# A minibinder for an AsnC/Lrp ligand-binding domain

The target is a transcription regulator AsnC/Lrp ligand binding domain-containing protein from candidate division MSBL1. The sequence used here may be one domain of it.

Target sequence: MLVNTKTDVTENVYNNVKKLKEVQRVAMLTGPYDIMAIVKTDDIKKITNALMNDIRKMNGVERTTTCVVIS

Starting 90-residue minibinder: SNSSPITLIVELIFEDEDEELEELLREAAEALRERYPNATIFSLDGNLFVIAQAKDKEEAKEIAEEVREIVEELAPEGRKFNMEVYKSLV

Here is the predicted structure of the unmutated complex.
């Protein structure tokens, strides 16, 4: 998952995303995206819907891009 | 552009973290930045990440394969890693 935030709240969003139990890795980035989060789950459809809504509702989140594993 | 390309995330996962791995990650990141200057390339917890744009699924697979090949060429013989590939939903 890639996240864009308002400029002054990226660290707050990072800390809130890091606290989610489904999030395995999170990084603050430079470039076109502000945050990358890696999520592991047995149920991609369940995680994608619930987790995406929780992150989108965080204060200062402007855009999210969901990326899924390809095999 | 007005159409969204596929956003690709390539994760290279290494088993052991040591000084040799740190040098490998620096060399790989430099080579990958030269090949994909618009990509975001970073390491986290001894893993290497490449975030790139691809015009379609075929280009996404080509990028992932070339990333793997570049890292394999730089890696010492016998150093193992796995590759996970993620693409944006269309």
């Amino acid at each position: 998952m890639l996240v864009n935030t308002k400029t002054d709240v990226t660290e707050n969003v990072y800390n809130n995303v890091k606290k989610l139990k489904e999030v395995q890795r999170v990084a603050m980035l430079t470039g076109p995206y502000d945050i990358m989060a890696i999520v592991k789950t047995d149920d991609i459809k369940k995680i994608t819907n619930a987790l995406m809504n929780d992150i989108r509702k965080m204060n200062g989140v402007e855009r999210t891009t969901t990326c899924v594993v390809i095999s | 552009s007005n159409s969204s390309p596929i956003t690709l995330i390539v994760e290279l996962i290494f088993e052991d973290e040591d000084e040799e791995l740190e040098e490998l990650l620096r060399e790989a990141a430099e080579a990958l930045r030269e090949r994909y200057p618009n990509a975001t390339i970073f390491s986290l917890d001894g893993n290497l990440f490449v975030i790139a744009q691809a015009k379609d699924k075929e280009e996404a697979k080509e990028i992932a394969e070339e990333v793997r090949e570049i890292v394999e060429e730089l890696a010492p013989e016998g150093r193992k890693f796995n590759m996970e590939v993620y693409k944006s939903l269309v």

The site lies mostly on β-strands. It includes a hydrophobic face around target L2, A27, M36 and I38, the charged R25, a loop from L29 to Y33, and the terminal stretch from T65 to S71.

All structures and binding effects described here are computed, and none has been measured. Changes always refer to binder residues, and each mutant is compared with the working design, the best one so far.

## The sheet face and its edge

What does F49→N/E84→R/L89→D do to the starting design? The combination is predicted to be tolerated, but offers no gain and is not kept. On strand 3, F49 lies against target R25, M36 and I38, whereas asparagine only grazes M36. Loop residue 89 loses its hold on target T66 and V68. R84 settles against target V69, which may offset these losses.

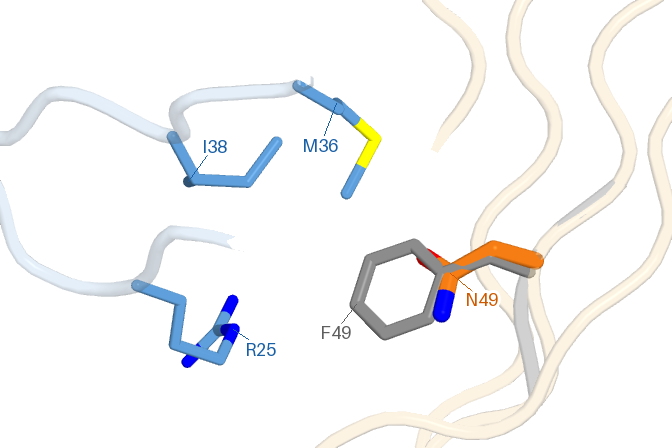
F49→N is shown with the old side chain in gray, the new one in orange, and target R25, M36 and I38 in blue. Each close-up shows one of several predicted models, with close polar atoms joined by dashes; the text follows the consensus of the predictions, so the two can differ.

How does T40→H/F49→L fare? It is predicted to bind worse. Histidine adds bulk where strand 2 skims target T30 and P32, and leucine removes the ring beside target M36 and I38. The mutant cannot be placed reliably, so crowding at the target loop is only a possibility.

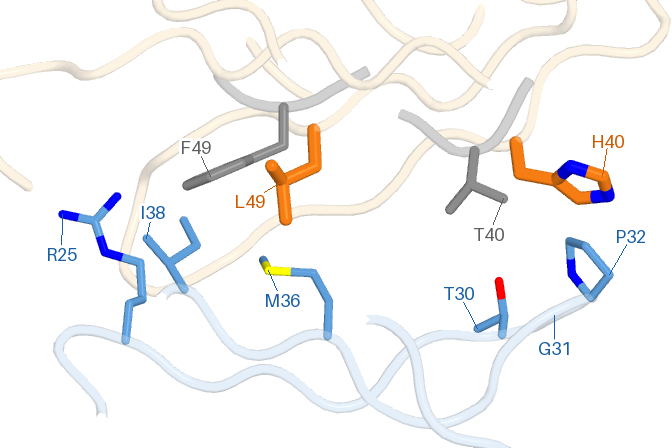
F49→L and T40→H appear with target R25, T30, P32, M36 and I38.

What follows from Y86→W/S88→R on strand 4? This pair comes out behind in the prediction. Y86 nestles among target I38, C67, V68 and V69, while S88 brushes target T65 to C67. Both replacements are larger and may not fit, though their positions in the complex are uncertain.

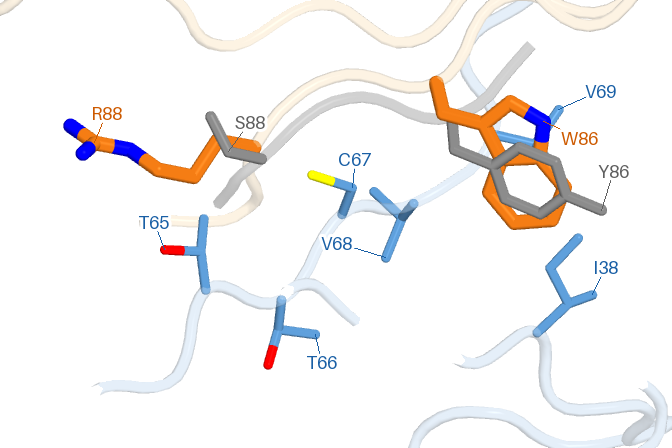
Y86→W and S88→R are drawn with target I38 and T65 to V69.

Does Q53→M/K87→M/S88→D make a difference? It is predicted to bind about as well, so the starting design stays. Methionine at 53 gives up a hydrogen bond to target Y33, while M87 keeps the backbone bond to target V68 and the contact with I70. D88 gains contact with target T65, but binder L89 trades target T66 for I70. Gains and losses may roughly cancel.

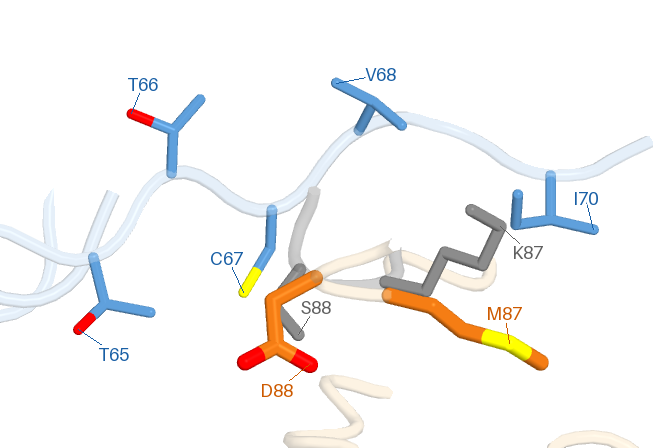
K87→M and S88→D are shown beside target T65 to V68 and I70.

What about E11→Q/L44→F/I51→V/L89→V? This mutant is expected to be a weaker binder. In the working design, E11 forms a salt bridge with target R25 and L44 leans on that arginine. I51 meets target L2 and Y33, and L89 meets target T66 and V68. With no dependable model of the new complex, no single change can be blamed.

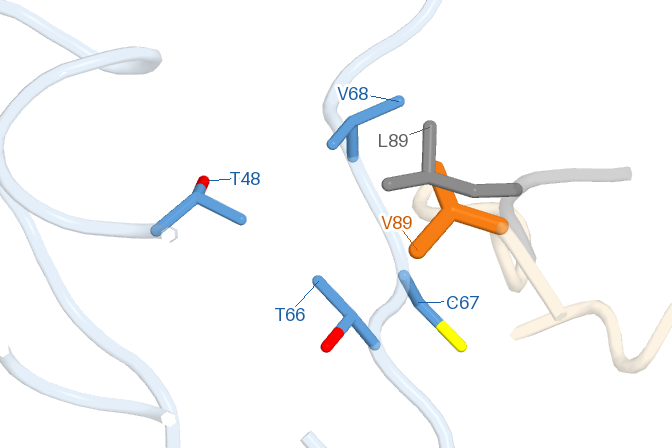
L89→V, laid onto the earlier design's pose, appears with target T48, T66, C67 and V68.

How does Q53→L/V85→F/S88→I compare? It is predicted to be damaging. Leucine cannot make Q53's hydrogen bond to target Y33, and the other changes enlarge strand 4, where V85 pairs with target I70. Either effect could matter, but how the mutant sits is unresolved.

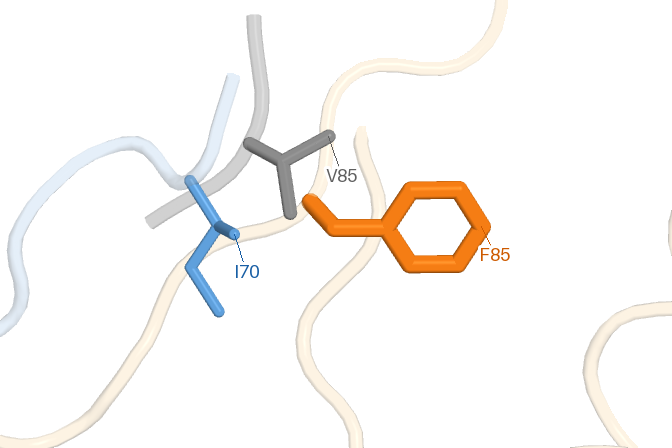
V85→F is shown next to target I70.

## Around target R25 and the terminal strand

What is the effect of N47→D/K87→L? The pair is predicted to bind better and becomes the working design. On strand 3, N47 hardly reaches target R25, but aspartate rests against it and forms a salt bridge. L87 retains lysine's contacts with target V68 and I70. The charge pair is a plausible cause, although leucine may also suit the hydrophobic I70.

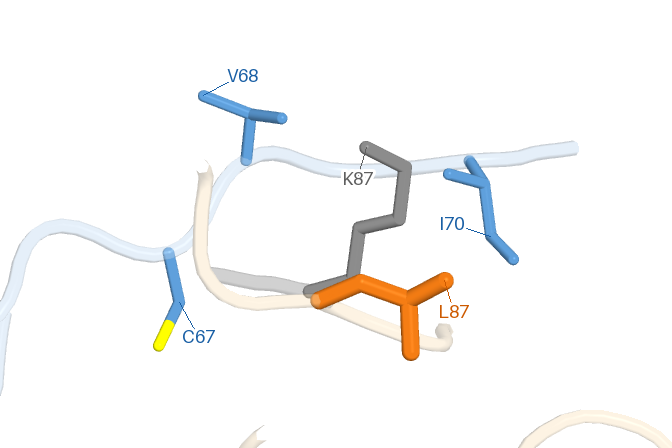
K87→L is drawn with target C67, V68 and I70.

Where does L44→K/I51→V land? It comes out behind in the prediction. K44 on strand 2 lies against target V26 and A27, but brings positive charge near target R25, which loses its packing with binder D47. The shorter V51 still reaches target Y33 but loses L2. Repulsion and a looser hydrophobic fit are both possible causes.

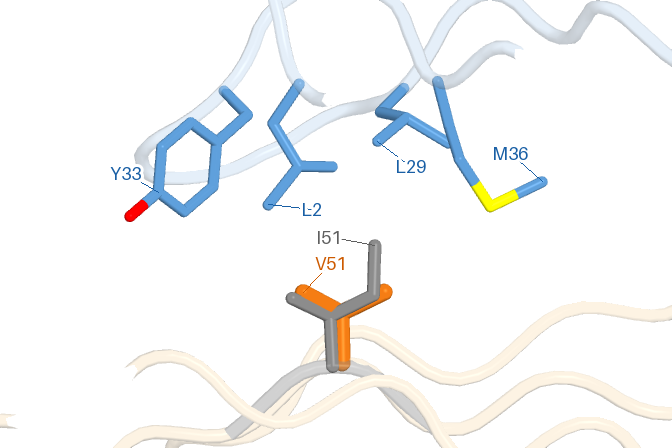
I51→V appears among target L2, L29, Y33 and M36.

What happens with D45→E/F49→Y/K57→E? The set is predicted to be advantageous and is carried forward. In the loop at 45, the longer glutamate forms a salt bridge with target R25, while binder E11 loses its own. Y49 contacts target M36 and I38, and binder I9 and I51 also close on M36. E57 in helix 2 makes no lasting contact. The gains apparently outweigh the losses, which include Q53's hydrogen bond to target Y33.

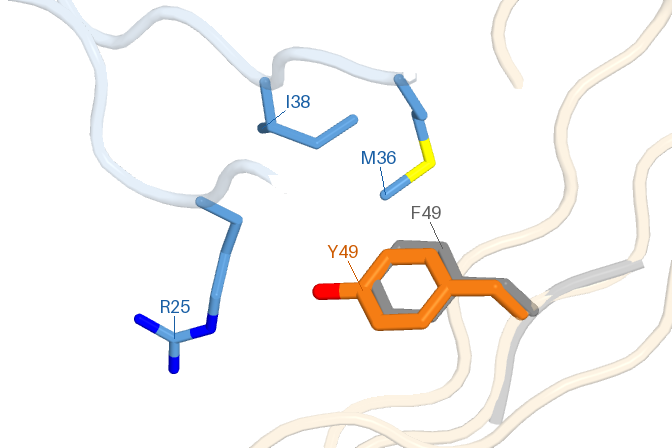
F49→Y is shown with target R25, M36 and I38.

How does the design respond to Q53→I/S88→H/L89→I? It is predicted to bind worse. H88 gains contact with target T65, but I53 makes none with target Y33, and binder T7 loses target L2. I89 keeps target V68 while giving up the backbone bond to T66. That bond also disappears in tolerated mutants, so its loss alone is an incomplete explanation.

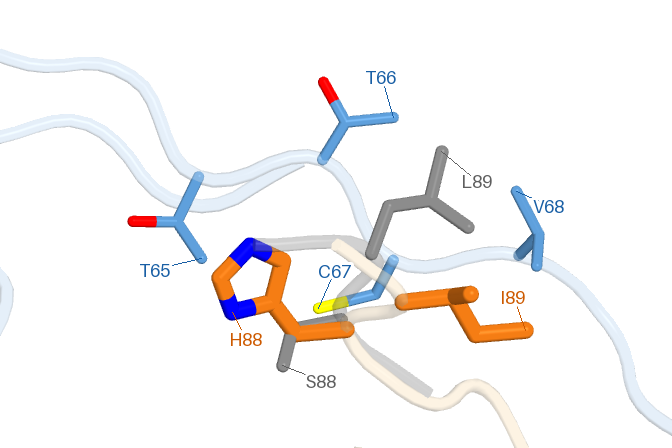
L89→I and S88→H are drawn beside target T65 to V68.

What does Y49→Q/S88→A/L89→F do? This mutant is expected to be a much weaker binder, and its placement is uncertain. Glutamine removes the ring over target M36 and I38, alanine drops a hydroxyl, and phenylalanine adds bulk near target T66 and V68. Since polar asparagine at 49 is tolerated in an earlier combination, ring loss need not be the whole cause.

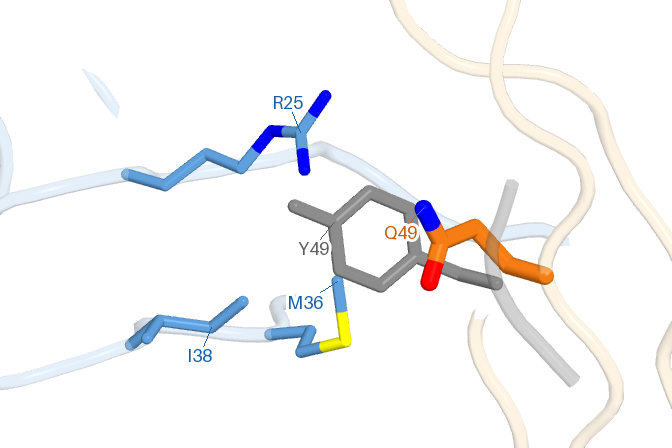
Y49→Q appears with target R25, M36 and I38.

And E84→R/V90→P? It comes out ahead in the prediction, and both changes are kept. R84 only brushes target V69 and S71, and the terminal P90 has no lasting contact. Elsewhere, Y49 and the backbone of L44 gain hydrogen bonds to target R25. The benefit may be indirect, perhaps from proline stiffening the tail; the changed residues' own contacts do not explain it.

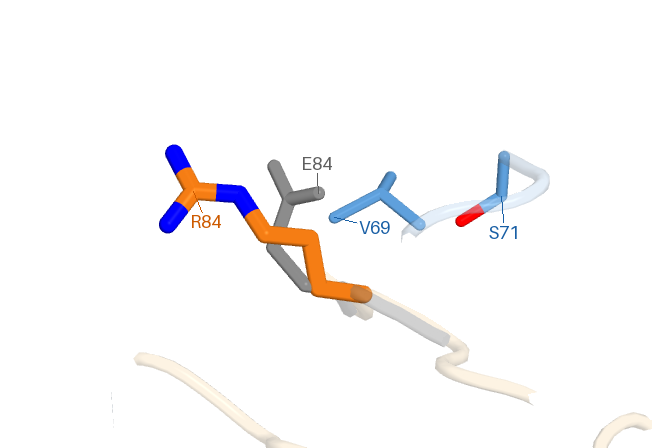
E84→R is shown near target V69 and S71.

## Strand 1 and the surrounding scaffold

What results from I9→L/F42→W? The pair is predicted to be severely damaging. On strand 1, I9 spans target L2, M36 and C67, whereas leucine retains only M36. W42 on strand 2 still covers target A27, L29 and M36, but hydrogen bonds from binder T40 to target T30 and from binder V85 to target S71 vanish. This face seems to need the matching shape as well as hydrophobicity.

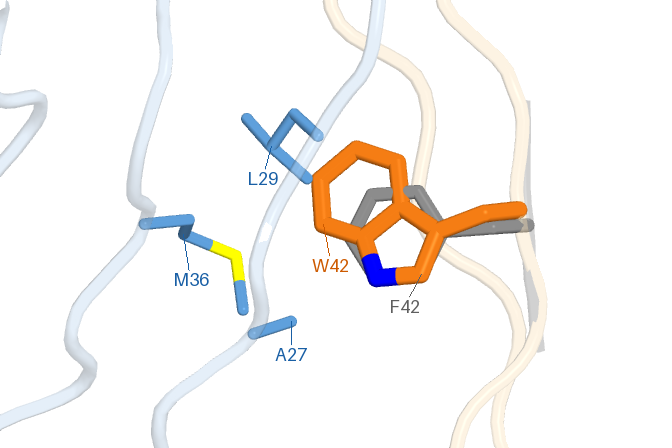
F42→W is drawn with target A27, L29 and M36.

How does E11→L/S88→L turn out? It is predicted to bind far worse, with no trustworthy bound arrangement. Beforehand, E11 only skims target I38 and S88 only skims target T65 to C67, so lost contacts explain little. Leucine may be too bulky at 88, or a polar residue may be needed at 11.

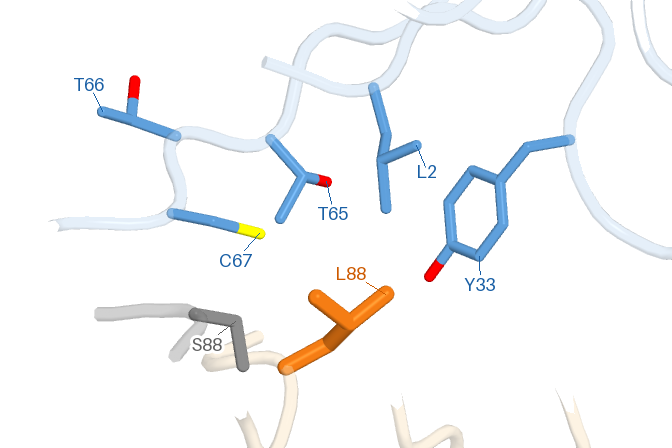
S88→L appears with target L2, Y33 and T65 to C67.

What comes of S3→N/T7→A/L24→F/A60→G? This mutant is expected to be a stronger binder and becomes the working design. T7 rests against target L2 and Y33 and hydrogen-bonds to the latter, while alanine touches them only lightly. Loop position 3 and helix positions 24 and 60 have no steady contact with the target. The contacts do not explain the gain, though a small residue at 7 may let the surfaces settle together.

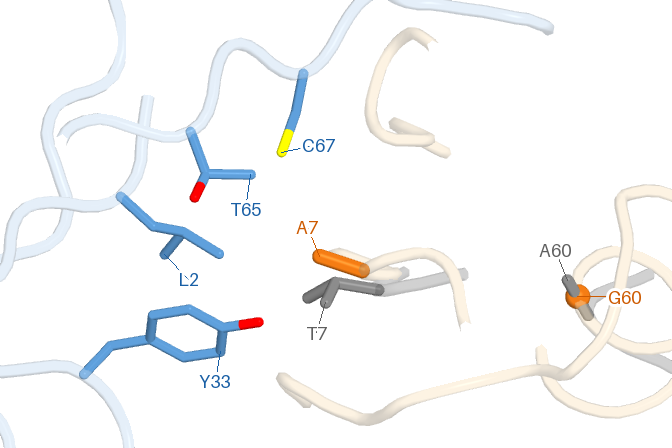
T7→A and A60→G are shown with target L2, Y33, T65 and C67.

Does I6→L/A64→G alter the outlook? It is predicted to be advantageous and is adopted. Neither position, in strand 1 and helix 2 respectively, engages the target. However, binder E57 now meets target I70, K61 meets target S71, and V85 pairs its backbone with S71, while L44 and Y49 lose their hydrogen bonds to target R25. Internal repacking may bring helix 2 toward the target's terminal strand.

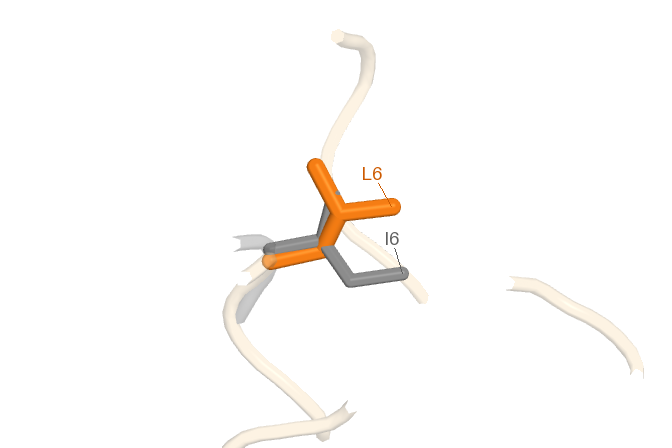
I6→L is shown with no target residue close enough to draw.

What is the verdict on E11→Q/N38→G? It is predicted to be tolerated, leaving the working design as it is. Glutamine grazes target I38 just as glutamate does, and binder loop position 38 stays out of contact. The charge at 11 appears dispensable here, perhaps because binder E45 and D47 now pair with target R25.

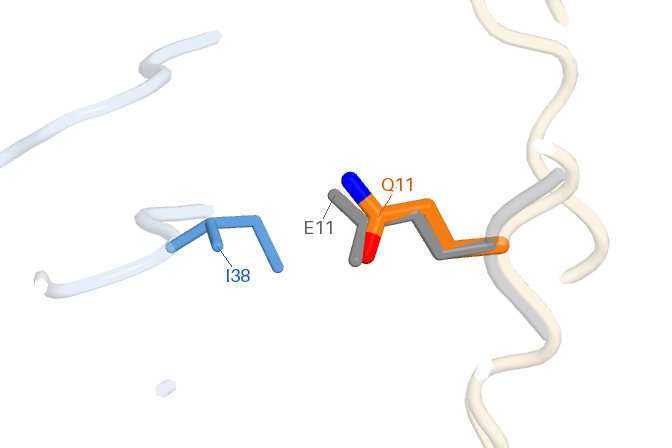
E11→Q is drawn beside target I38.

How does A7→I/L44→I/R84→Q perform? It comes out far behind in the prediction. I7 adds contact with target L2, I44 adds a backbone hydrogen bond to target R25, Q84 meets target V69, and binder E11 pairs with target K40. Yet binder T40 and I51 lose their hold on target T30 and L29, and E45 no longer lies against target R25. Bulk at 7 might push the target loop away, though that change is not isolated.

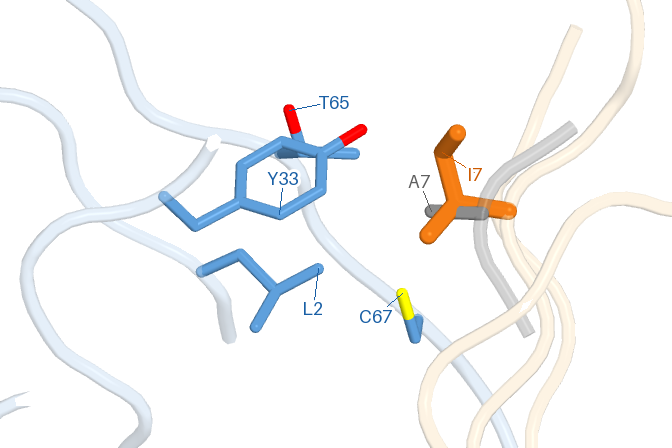
A7→I appears with target L2, Y33, T65 and C67.

What does E11→V/E57→Y/K61→V/L87→F bring? It is predicted to bind much worse. The new rings at 57 and 87 both keep contact with target I70, but V61 loses target I70 and S71, and V11 no longer reaches target I38. Binder V85 loses its contact with I70 and backbone bond to S71, and Y49 parts from target I38. Crowding around I70 and the shorter side chain at 61 may both contribute.

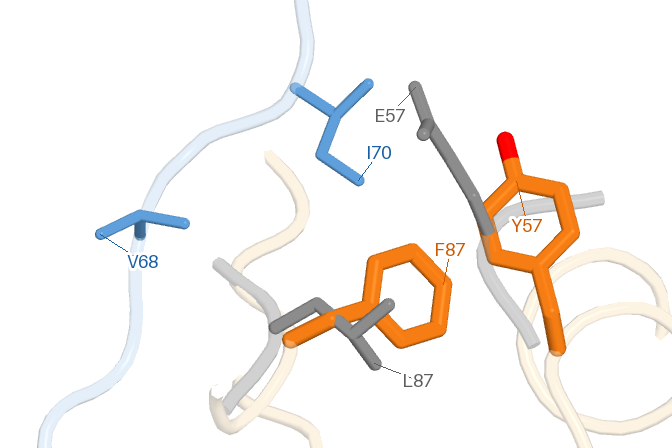
L87→F and E57→Y are shown with target V68 and I70.

## The whole interface

The best design is the one reached with I6→L/A64→G. It also carries N47→D/K87→L, D45→E/F49→Y/K57→E, E84→R/V90→P and S3→N/T7→A/L24→F/A60→G. It is predicted to bind far better than the start, and its interface is modelled with confidence.

Final sequence: SNNSPLALIVELIFEDEDEELEEFLREAAEALRERYPNATIFSLEGDLYVIAQAKDEEEGKEIGEEVREIVEELAPEGRKFNMRVYLSLP

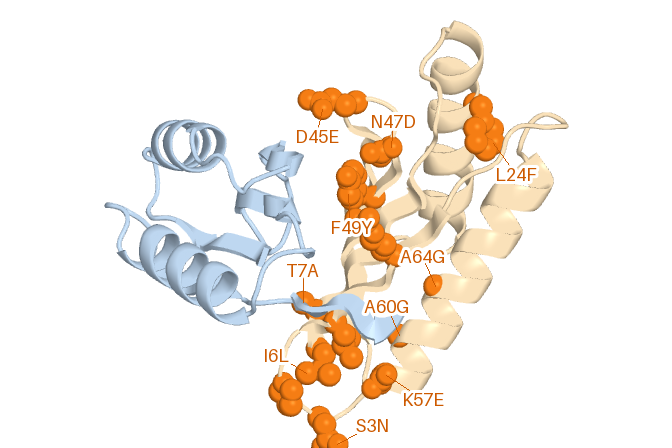
The final complex shows the target in pale blue, the binder in pale orange, and side chains that differ from the start as orange spheres.

The predictions favor a binder that pairs its backbone with the target's terminal strand, here through V85, L87 and L89, with Y86 covering target I38 and C67 to V69. Long side chains at binder 57 and 61 reach target I70 and S71 from helix 2.

On the hydrophobic face, they favor aliphatic I9 and I51 and aromatic F42 and Y49 around target M36, a small residue at 7 beside target Y33, and T40 hydrogen-bonded to the backbone of target T30. For target R25, they favor acidic partners at 45 and 47, with L44 alongside.

They weigh against positive charge at binder 44, shortening I51, reshaping the I9 and F42 pair, hydrophobic residues at 11, and added bulk at 7 or along 85 to 88. Because every mutant combines changes, these preferences for individual positions remain inferences.